# Antibody mutations at a loop and helix surface of ribosomal protein uL18

A loop arginine of large ribosomal subunit protein uL18, the target, stood out in the binding site, held between CDR-L1 and CDR-L3 of an antibody Fv. All structures and effects on binding described here came from computation rather than experiment.

Target sequence: MITKIDKNKVRKKRHARVRSKISGTESRPRLNVFRSNKNIYAQIIDDVNGVTLASASNLDKDFGSAESKVDAASKVGELVAKRASEKGITSVTFDRGGYLYHGRVKALAEAARENGLEF

Starting design: VH: QVQLVQSGAEVKKPGSSVKVSCKASGYTSSKNAISWVRQAPGQGLEYLGIIILRFGIANYNEKFKGRVTITADKSTSTAYMELSSLRSEDTAVYYCARLIVIPGVEHGDLIVWGQGTMVTVSS VL: DVVMTQSPLSLPVTLGQPASISCRSSQSLLDSGGNNQLYWFQQRPGQSPRRLIYEASNRDSGVPDRFSGSGSGTDFTLKISRVEAEDVGVYYCMQNLTSIRTFGQGTKLEIK

Co-folded model of the target and the binder:
């Protein structure tokens, strides 16, 4: 009998290992990504001070609309980059949250870079 | 290909201001950031600030905050750097520079520089 | 501010010999993702700067393999294995760790 792997549990374990090595500071915060089946979230985090400096999601009031989940991810990346730059933040360390670099995660990251975040 | 073309050399008197333009040409320039750097004669490079063309949001080196204004006209894909209350120490070549993100590559980018604009401040 | 200090500031080199330029930062440039946020630029006489190395050790496209970068944390080195006449110019390190970048003073490489 083959036991199905809980993909979210595997991702959380991978994220915990990556998270233990990646830590944001005020001068170079962490760009963290989390996705669910329907939604995607980005946060700019100062782990030393325990604060979120900027965030965005497709559930935000000023998000608007999207044609697909990938389009939503791109717009979240654009929005988090705009909000970061409004606070003088353009340099971050990217934390993929244990996800692979493709699909929605890739779309978010590329849009963030196109809109002024460097990582 | 993306190119950055800057305005021509200027001679200014102390106390005046200068506005240098940097026009980006190329397919996706409206979504890119442009950085400004200067170099006094015989001296090293000094970072002034950055603007995100699409949003018009600028961030400045604190050393120059209050004297430098960086703006953009996204309809012409042009960034501007204005330096006020000029002093002889502001004599320098002013460069704009831009990162171009390579799609599909996690860590790929290119840096394109403008040709430089000599600004001379003398009485 | 992150202070970047280069040495030597002047580097006369015989053609075909190696060259080495040191860069030290006032704080570690190693980000928490394991990347050293340090760039090397070359500026030939009369030209705009050109990036040679990103993230301490990666050559940009089109940069000859005689150029190499190394180091971590606060101490970094740019090496040219065999200096050629076209390598004359000023070399700058730059930290890319914080949103406002800072440069070293530059190292002028000359053929003696």
């Amino acid at each position: 009998m083959i036991t199905k792997i809980d993909k979210n549990k595997v991702r959380k374990k991978r994220h915990a290992r990556v998270r233990s090595k990646i830590s944001g500071t005020e001068s170079r915060p962490r760009l963290n990504v989390f996705r669910s089946n329907k939604n995607i979230y980005a946060q700019i985090i100062d782990d030393v001070n325990g604060v979120t400096l900027a965030s965005a999601s497709n559930l935000d009031k000023d998000f608007g609309s999207a044609e697909s989940k990938v389009d939503a991810a791109s717009k979240v990346g654009e929005l988090v980059a705009k909000r970061a730059s409004e606070k003088g933040i353009t340099s971050v360390t990217f934390d993929r949250g244990g996800y692979l670099y493709h699909g929605r995660v890739k779309a978010l990251a590329e849009a963030a870079r196109e809109n002024g975040l460097e990582f | 290909q993306v190119q950055l073309v800057q305005s021509g050399a200027e001679v200014k008197k102390p106390g005046s201001s200068v506005k240098v333009s940097c026009k980006a040409s190329g397919y996706t320039s409206s979504k890119n950031a442009i950085s400004w750097v200067r170099q006094a004669p015989g001296q090293g490079l000094e970072y002034l600030g950055i603007i995100i063309l699409r949003f018009g949001i600028a961030n400045y080196n604190e050393k120059f905050k209050g004297r430098v204004t960086i703006t953009a006209d996204k309809s012409t894909s042009t960034a501007y750097m204005e330096l006020s209350s000029l002093r002889s120490e502001d004599t320098a070549v002013y460069y704009c520079a831009r990162l171009i993100v390579i799609p599909g590559v996690e860590h790929g980018d290119l840096i394109v520089w403008g040709q430089g604009t000599m600004v001379t401040v003398s009485s | 501010d992150v202070v970047m200090t280069q040495s030597p500031l002047s580097l006369p080199v015989t053609l075909g010999q190696p060259a080495s330029i040191s860069c030290r930062s006032s704080q570690s440039l190693l980000d928490s993702g394991g990347n050293n946020q340090l760039y090397w630029f070359q500026q030939r006489p009369g030209q705009s700067p050109r990036r040679l190395i990103y993230e301490a050790s990666n050559r940009d496209s089109g940069v000859p393999d005689r150029f190499s970068g190394s180091g971590s944390g606060t101490d970094f080195t740019l090496k040219i294995s065999r200096v050629e006449a076209e390598d004359v110019g000023v070399y700058y390190c730059m930290q890319n760790l914080t949103s406002i970048r800072t440069f070293g003073q530059g190292t002028k490489l000359e053929i003696k």

Numbering is sequential along each chain, and residues without a chain label belong to the target. Initially, the light chain met Arg28, Ile22, Ser23, Thr90 and Ser91. The heavy chain covered the helices bearing Glu78 and Glu114 and reached Arg96, and both chains contacted Glu118.

## Trial 1: heavy-chain asparagine 32 to glycine

This CDR-H1 mutation was predicted to improve binding and became the running best. Asparagine had only grazed Glu114, whereas glycine formed a backbone-to-backbone hydrogen bond with it. Removing the side chain probably let the loop approach the helix more closely.

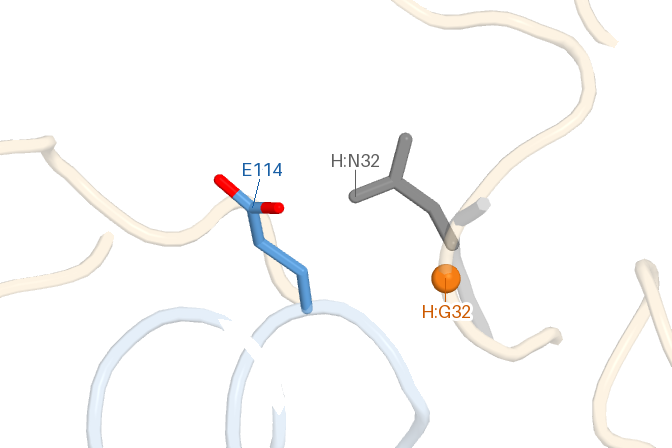
Heavy-chain asparagine 32 (gray) to glycine (orange), beside target Glu114 (blue). Only one of the repeated predictions is pictured each time, with dashes for its possible hydrogen bonds; some don't hold up in repeat predictions, and the text doesn't count them.

## Trial 2: light-chain serine 99 to asparagine

Asparagine was predicted to be tolerated, ranking about level, and was not adopted. It preserved this CDR-L3 position's hydrogen bonds to Thr90 and Ser91 and added one to the Gly88 backbone, but lost the packing against Thr90. Gains and losses here and elsewhere may have cancelled.

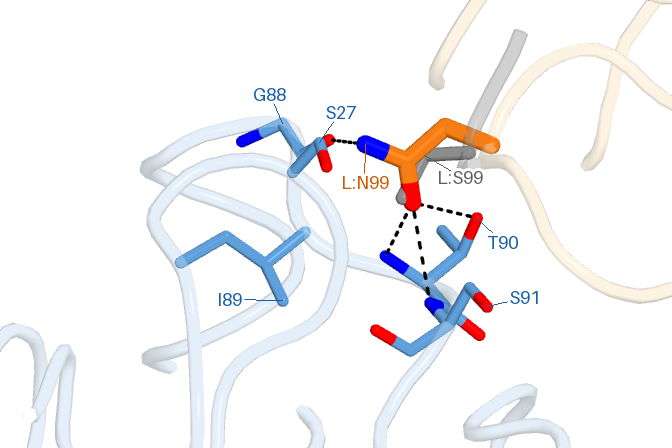
Light-chain serine 99 to asparagine, with target Gly88, Thr90 and Ser91.

## Trial 3: light-chain arginine 101 to glycine

Predicted affinity fell sharply with glycine. The arginine had formed a salt bridge with Glu118 and hydrogen bonds with Thr90 and Ser91. Without it the complex could not be modelled reliably, suggesting that it anchored these loop segments.

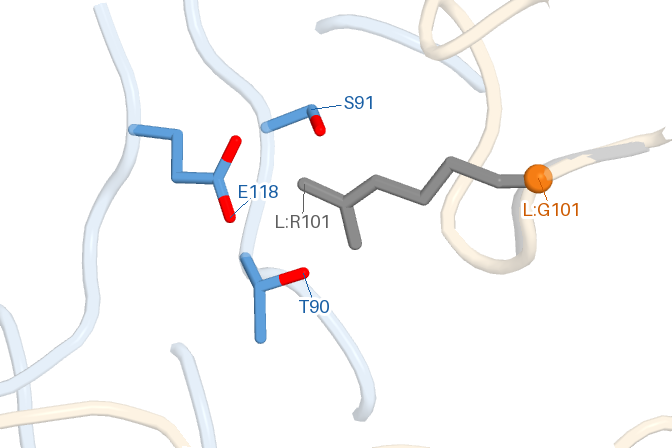
Light-chain arginine 101 to glycine, overlaid on the earlier pose near target Thr90, Ser91 and Glu118.

## Trial 4: light-chain glycine 33 to histidine

The histidine variant ranked far lower. Where glycine had scarcely reached Ile22 and Thr93, histidine packed against both and hydrogen-bonded to the Phe94 backbone. However, light-chain Asn96 lost its hydrogen bond to Glu118, and light-chain Ser99 and Arg101 lost contacts with Thr90. Added bulk in CDR-L1 may have unseated CDR-L3.

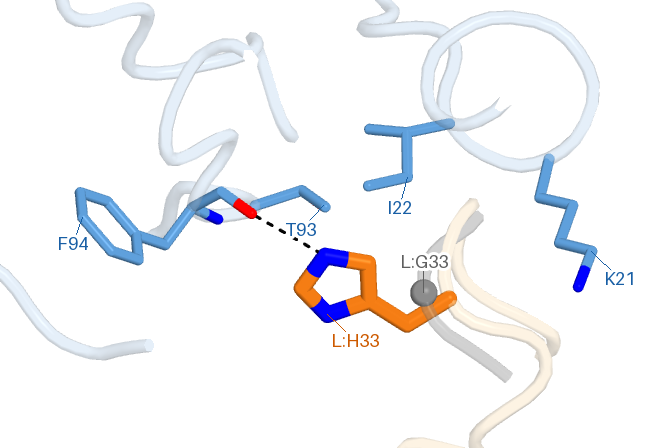
Light-chain glycine 33 to histidine, with target Ile22, Thr93 and Phe94.

## Trial 5: heavy-chain glycine 32 to leucine and glycine 104 to histidine

Together these mutations were predicted to be very damaging. The glycines had made backbone hydrogen bonds to Glu114 and Glu110, respectively, and the variant had no dependable pose. Crowding against the helix was plausible, although neither mutation could be singled out.

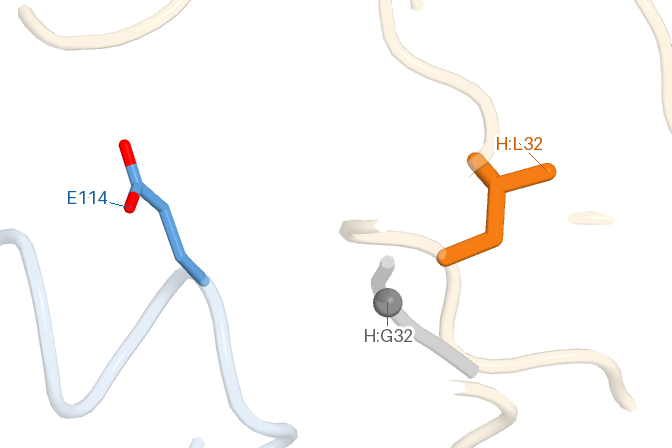
Heavy-chain glycine 32 to leucine, placed on the earlier pose beside target Glu114.

## Trial 6: light-chain leucine 97 to isoleucine

Isoleucine left predicted affinity essentially unchanged, and leucine stayed. Packing against Arg28 persisted, but the backbone hydrogen bond to it disappeared. Ser91 meanwhile traded a hydrogen bond with light-chain Arg101 for one with the light-chain Asn96 backbone, suggesting a rearrangement of little net cost.

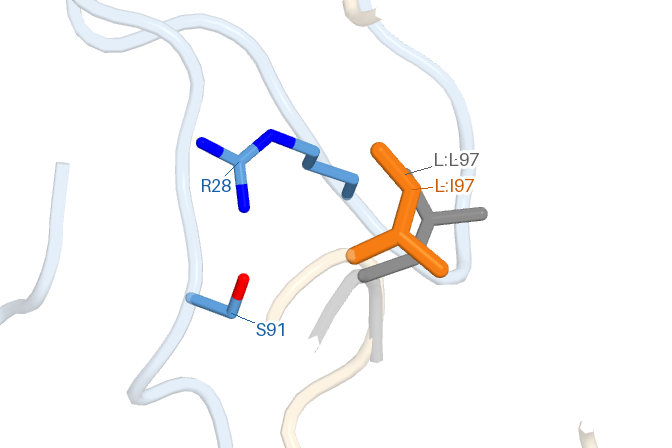
Light-chain leucine 97 to isoleucine, with target Arg28 and Ser91.

## Trial 7: light-chain aspartate 31 to glutamine and serine 32 to alanine

This pair was predicted to impair binding severely. Glutamine hydrogen-bonded to Arg28 and Thr93 but, being neutral, could not reproduce the aspartate's salt bridge to Arg28. Alanine still touched Ile22 but gave up the serine's packing and hydrogen bond with Ser23. Either loss could have mattered.

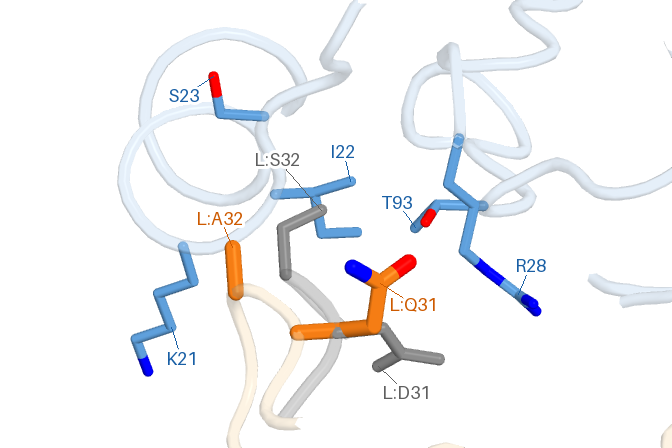
Light-chain aspartate 31 to glutamine and serine 32 to alanine, with target Ile22, Ser23, Arg28 and Thr93.

## Trial 8: heavy-chain glutamate 106 to tryptophan and light-chain serine 32 to glutamine

The double variant ranked lower. Tryptophan kept contact with Tyr101 and lay against Arg113 and Phe119, but forfeited the salt bridge to Arg96. Glutamine left Ile22 and Ser23 for Asp46 and Asp47 as the pose shifted. The new contacts apparently failed to compensate for the old.

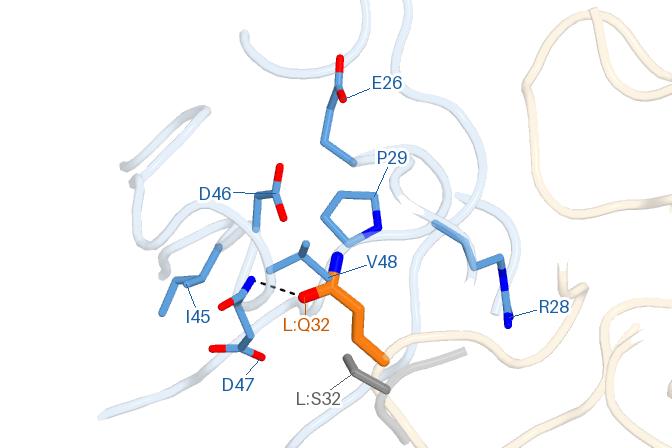
Light-chain serine 32 to glutamine near target Asp46 and Asp47, with the old binder overlaid on the new pose.

## Trial 9: light-chain arginine 101 to asparagine

With asparagine, predicted affinity fell steeply. As with glycine, no reliable pose emerged. A short polar side chain seemed unable to replace the reach and charge that had linked Thr90, Ser91 and Glu118.

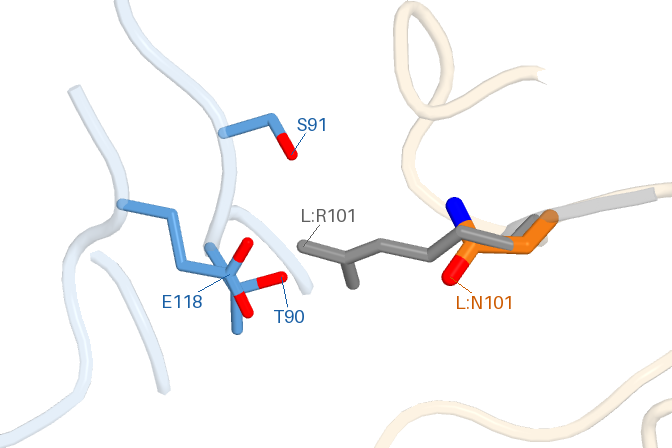
Light-chain arginine 101 to asparagine, set on the earlier pose near target Thr90, Ser91 and Glu118.

## Trial 10: heavy-chain glycine 32 to proline and light-chain serine 32 to phenylalanine

This combination ranked far lower, and its placement was uncertain. Proline restricts the backbone and lacks an amide hydrogen, which may have disrupted the bond to Glu114. Phenylalanine put a bulky ring where a hydroxyl had bonded to the Ser23 backbone. Their effects were not separated.

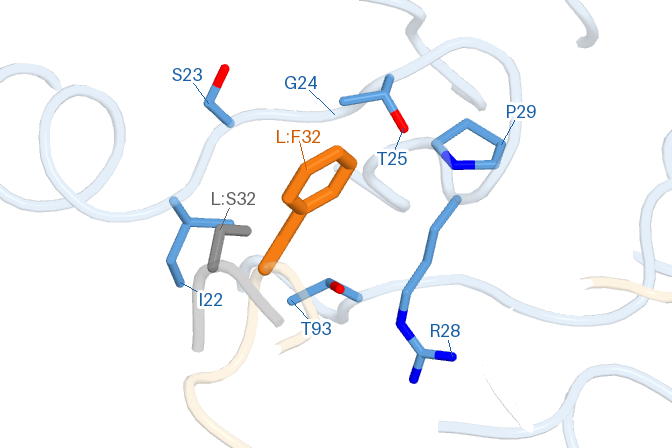
Light-chain serine 32 to phenylalanine, overlaid on the earlier pose near target Ile22, Ser23 and Arg28.

## Trial 11: heavy-chain arginine 54 to lysine and light-chain serine 99 to alanine

These mutations were predicted to impair binding. Lysine retained the salt bridge to Glu78, whereas alanine lost the serine's hydrogen bonds to Thr90 and Ser91. Since hydrogen-bonding asparagine had been tolerated there, alanine was the likelier cause, though it was not tested alone.

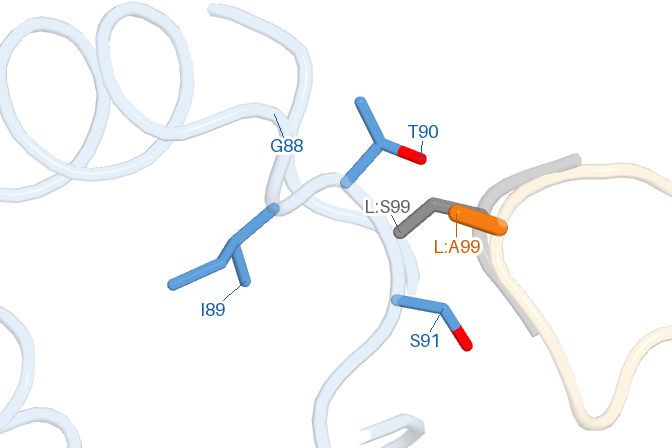
Light-chain serine 99 to alanine, with target Gly88, Thr90 and Ser91.

## Trial 12: light-chain leucine 97 to tyrosine

Tyrosine was predicted to be advantageous and joined heavy-chain Gly32 in the running best. Like leucine, it packed against Arg28 and bonded to it through its backbone, while light-chain Ser99 gained contact with Ile89. An aromatic ring may suit arginine's flat, charged end, but the similar contacts left the reason unsettled.

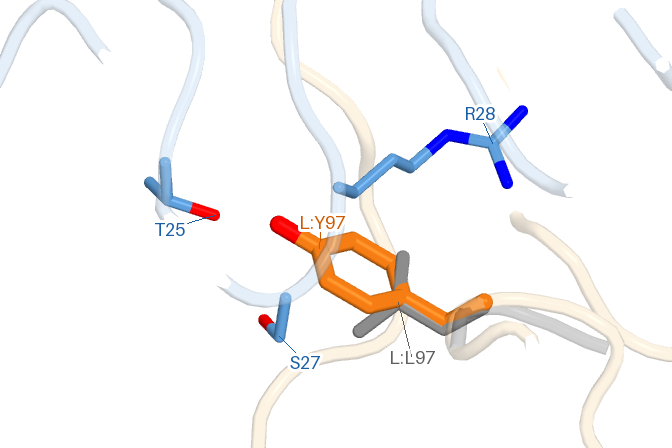
Light-chain leucine 97 to tyrosine, with target Thr25, Ser27 and Arg28.

## Trial 13: heavy-chain glutamate 106 to aspartate and light-chain tyrosine 97 to arginine

Predicted affinity fell greatly with this pair, and no trustworthy pose was obtained. The shorter aspartate might have struggled to reach Arg96, while the new arginine might have repelled Arg28, against which tyrosine had rested. Either or both could have been responsible.

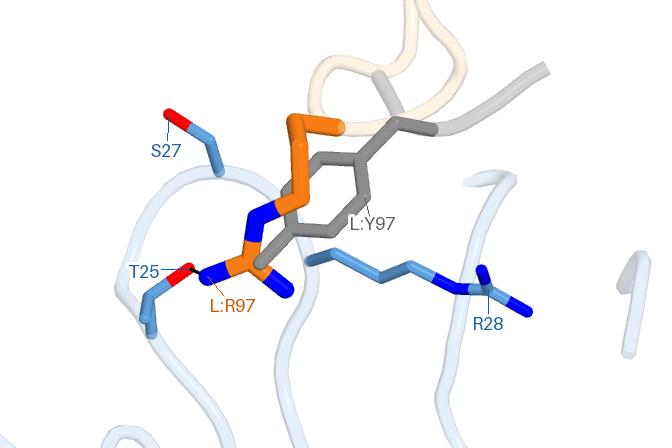
Light-chain tyrosine 97 to arginine, with target Thr25, Ser27 and Arg28.

## Trial 14: heavy-chain leucine 99 to alanine

This CDR-H3 truncation was predicted to be highly damaging. Leucine had packed against Glu118, and the alanine variant could not be placed with confidence. The larger side chain may have supported the loop or held Glu118 in position for light-chain Arg101.

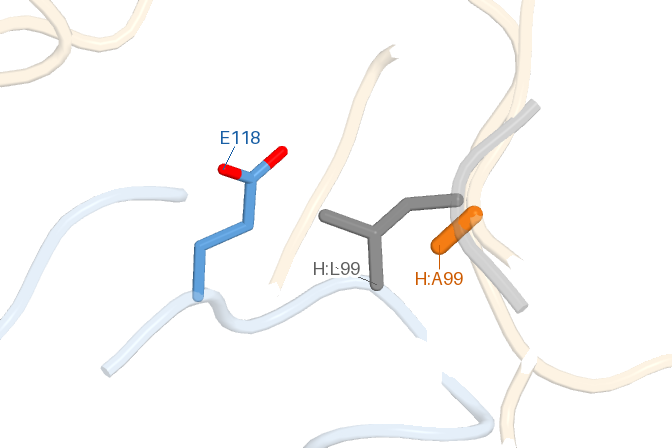
Heavy-chain leucine 99 to alanine, placed on the earlier pose beside target Glu118.

## Trial 15: heavy-chain glycine 104 to isoleucine

Isoleucine ranked lower than the running best. The backbone hydrogen bond to Glu110 gave way to a glancing contact with Lys106. A branched side chain probably hindered the close approach or loop shape that glycine allowed.

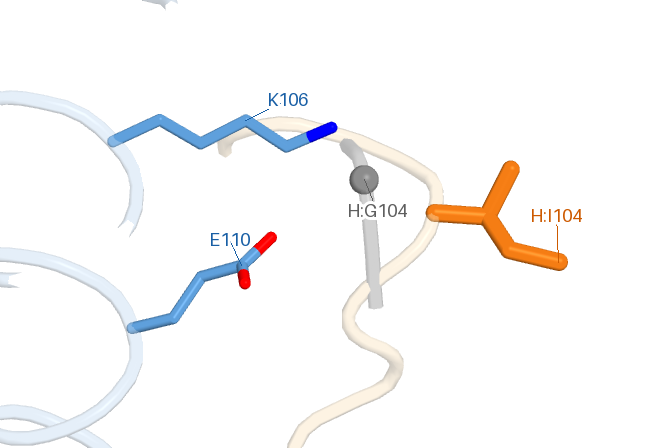
Heavy-chain glycine 104 to isoleucine, with target Lys106 and Glu110.

## Trial 16: light-chain asparagine 35 to arginine and asparagine 96 to glycine

Predicted affinity rose, and both mutations were kept. Light-chain Asn35 had made no consistent contact, and its replacement brought a positive charge close to Arg28, ordinarily a liability. Glycine kept the backbone hydrogen bond to Arg28, lost the bond to Glu118 and gained a backbone bond to Ser91. Added flexibility may have helped CDR-L3 settle, but neither mutation could be credited alone.

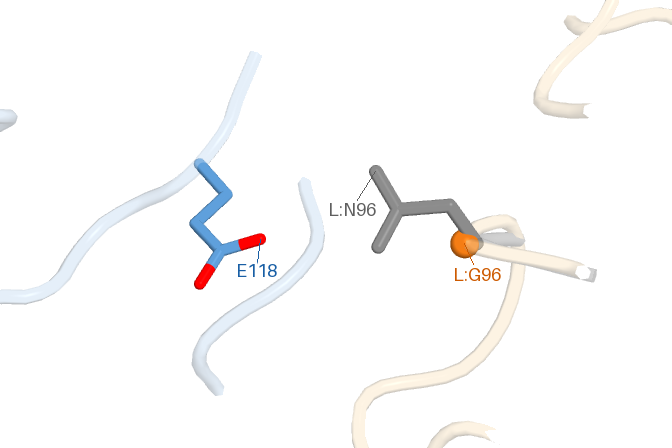
Light-chain asparagine 96 to glycine, with target Glu118.

## The resulting design

The trial 16 variant was the best overall and ranked far higher than the start, with a confidently predicted interface. It combined heavy-chain Gly32 with light-chain Arg35, Gly96 and Tyr97.

Final design: VH: QVQLVQSGAEVKKPGSSVKVSCKASGYTSSKGAISWVRQAPGQGLEYLGIIILRFGIANYNEKFKGRVTITADKSTSTAYMELSSLRSEDTAVYYCARLIVIPGVEHGDLIVWGQGTMVTVSS VL: DVVMTQSPLSLPVTLGQPASISCRSSQSLLDSGGRNQLYWFQQRPGQSPRRLIYEASNRDSGVPDRFSGSGSGTDFTLKISRVEAEDVGVYYCMQGYTSIRTFGQGTKLEIK

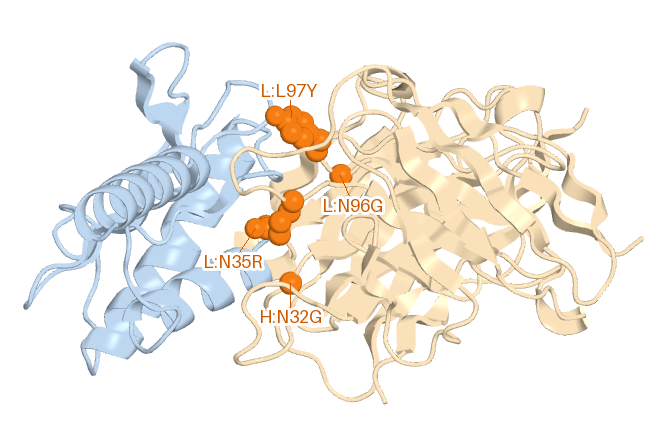
The whole final complex, with the target pale blue, the binder pale orange and side chains differing from the start as orange spheres.

## What the predictions favored

The clearest requirements lay at Glu118, where the predictions favored the long, positive side chain of light-chain Arg101 and the hydrophobic bulk of heavy-chain Leu99. Around Arg28 they favored aromatic light-chain Tyr97 and, tested only together, light-chain Arg35 and Gly96. Glycine was preferred at heavy-chain positions 32 and 104, where the backbone bonded to a target helix, and at light-chain position 33.

Paired mutations suggested, less directly, keeping acidic light-chain Asp31 opposite Arg28 and heavy-chain Glu106 opposite Arg96. They also pointed to a small hydroxyl side chain at light-chain position 32 and a hydrogen-bonding one at light-chain position 99.

On these predictions, a design should avoid shortening the partners of Glu118, giving up salt bridges, or adding bulk at the close-fitting glycines, even when the larger side chain makes new contacts.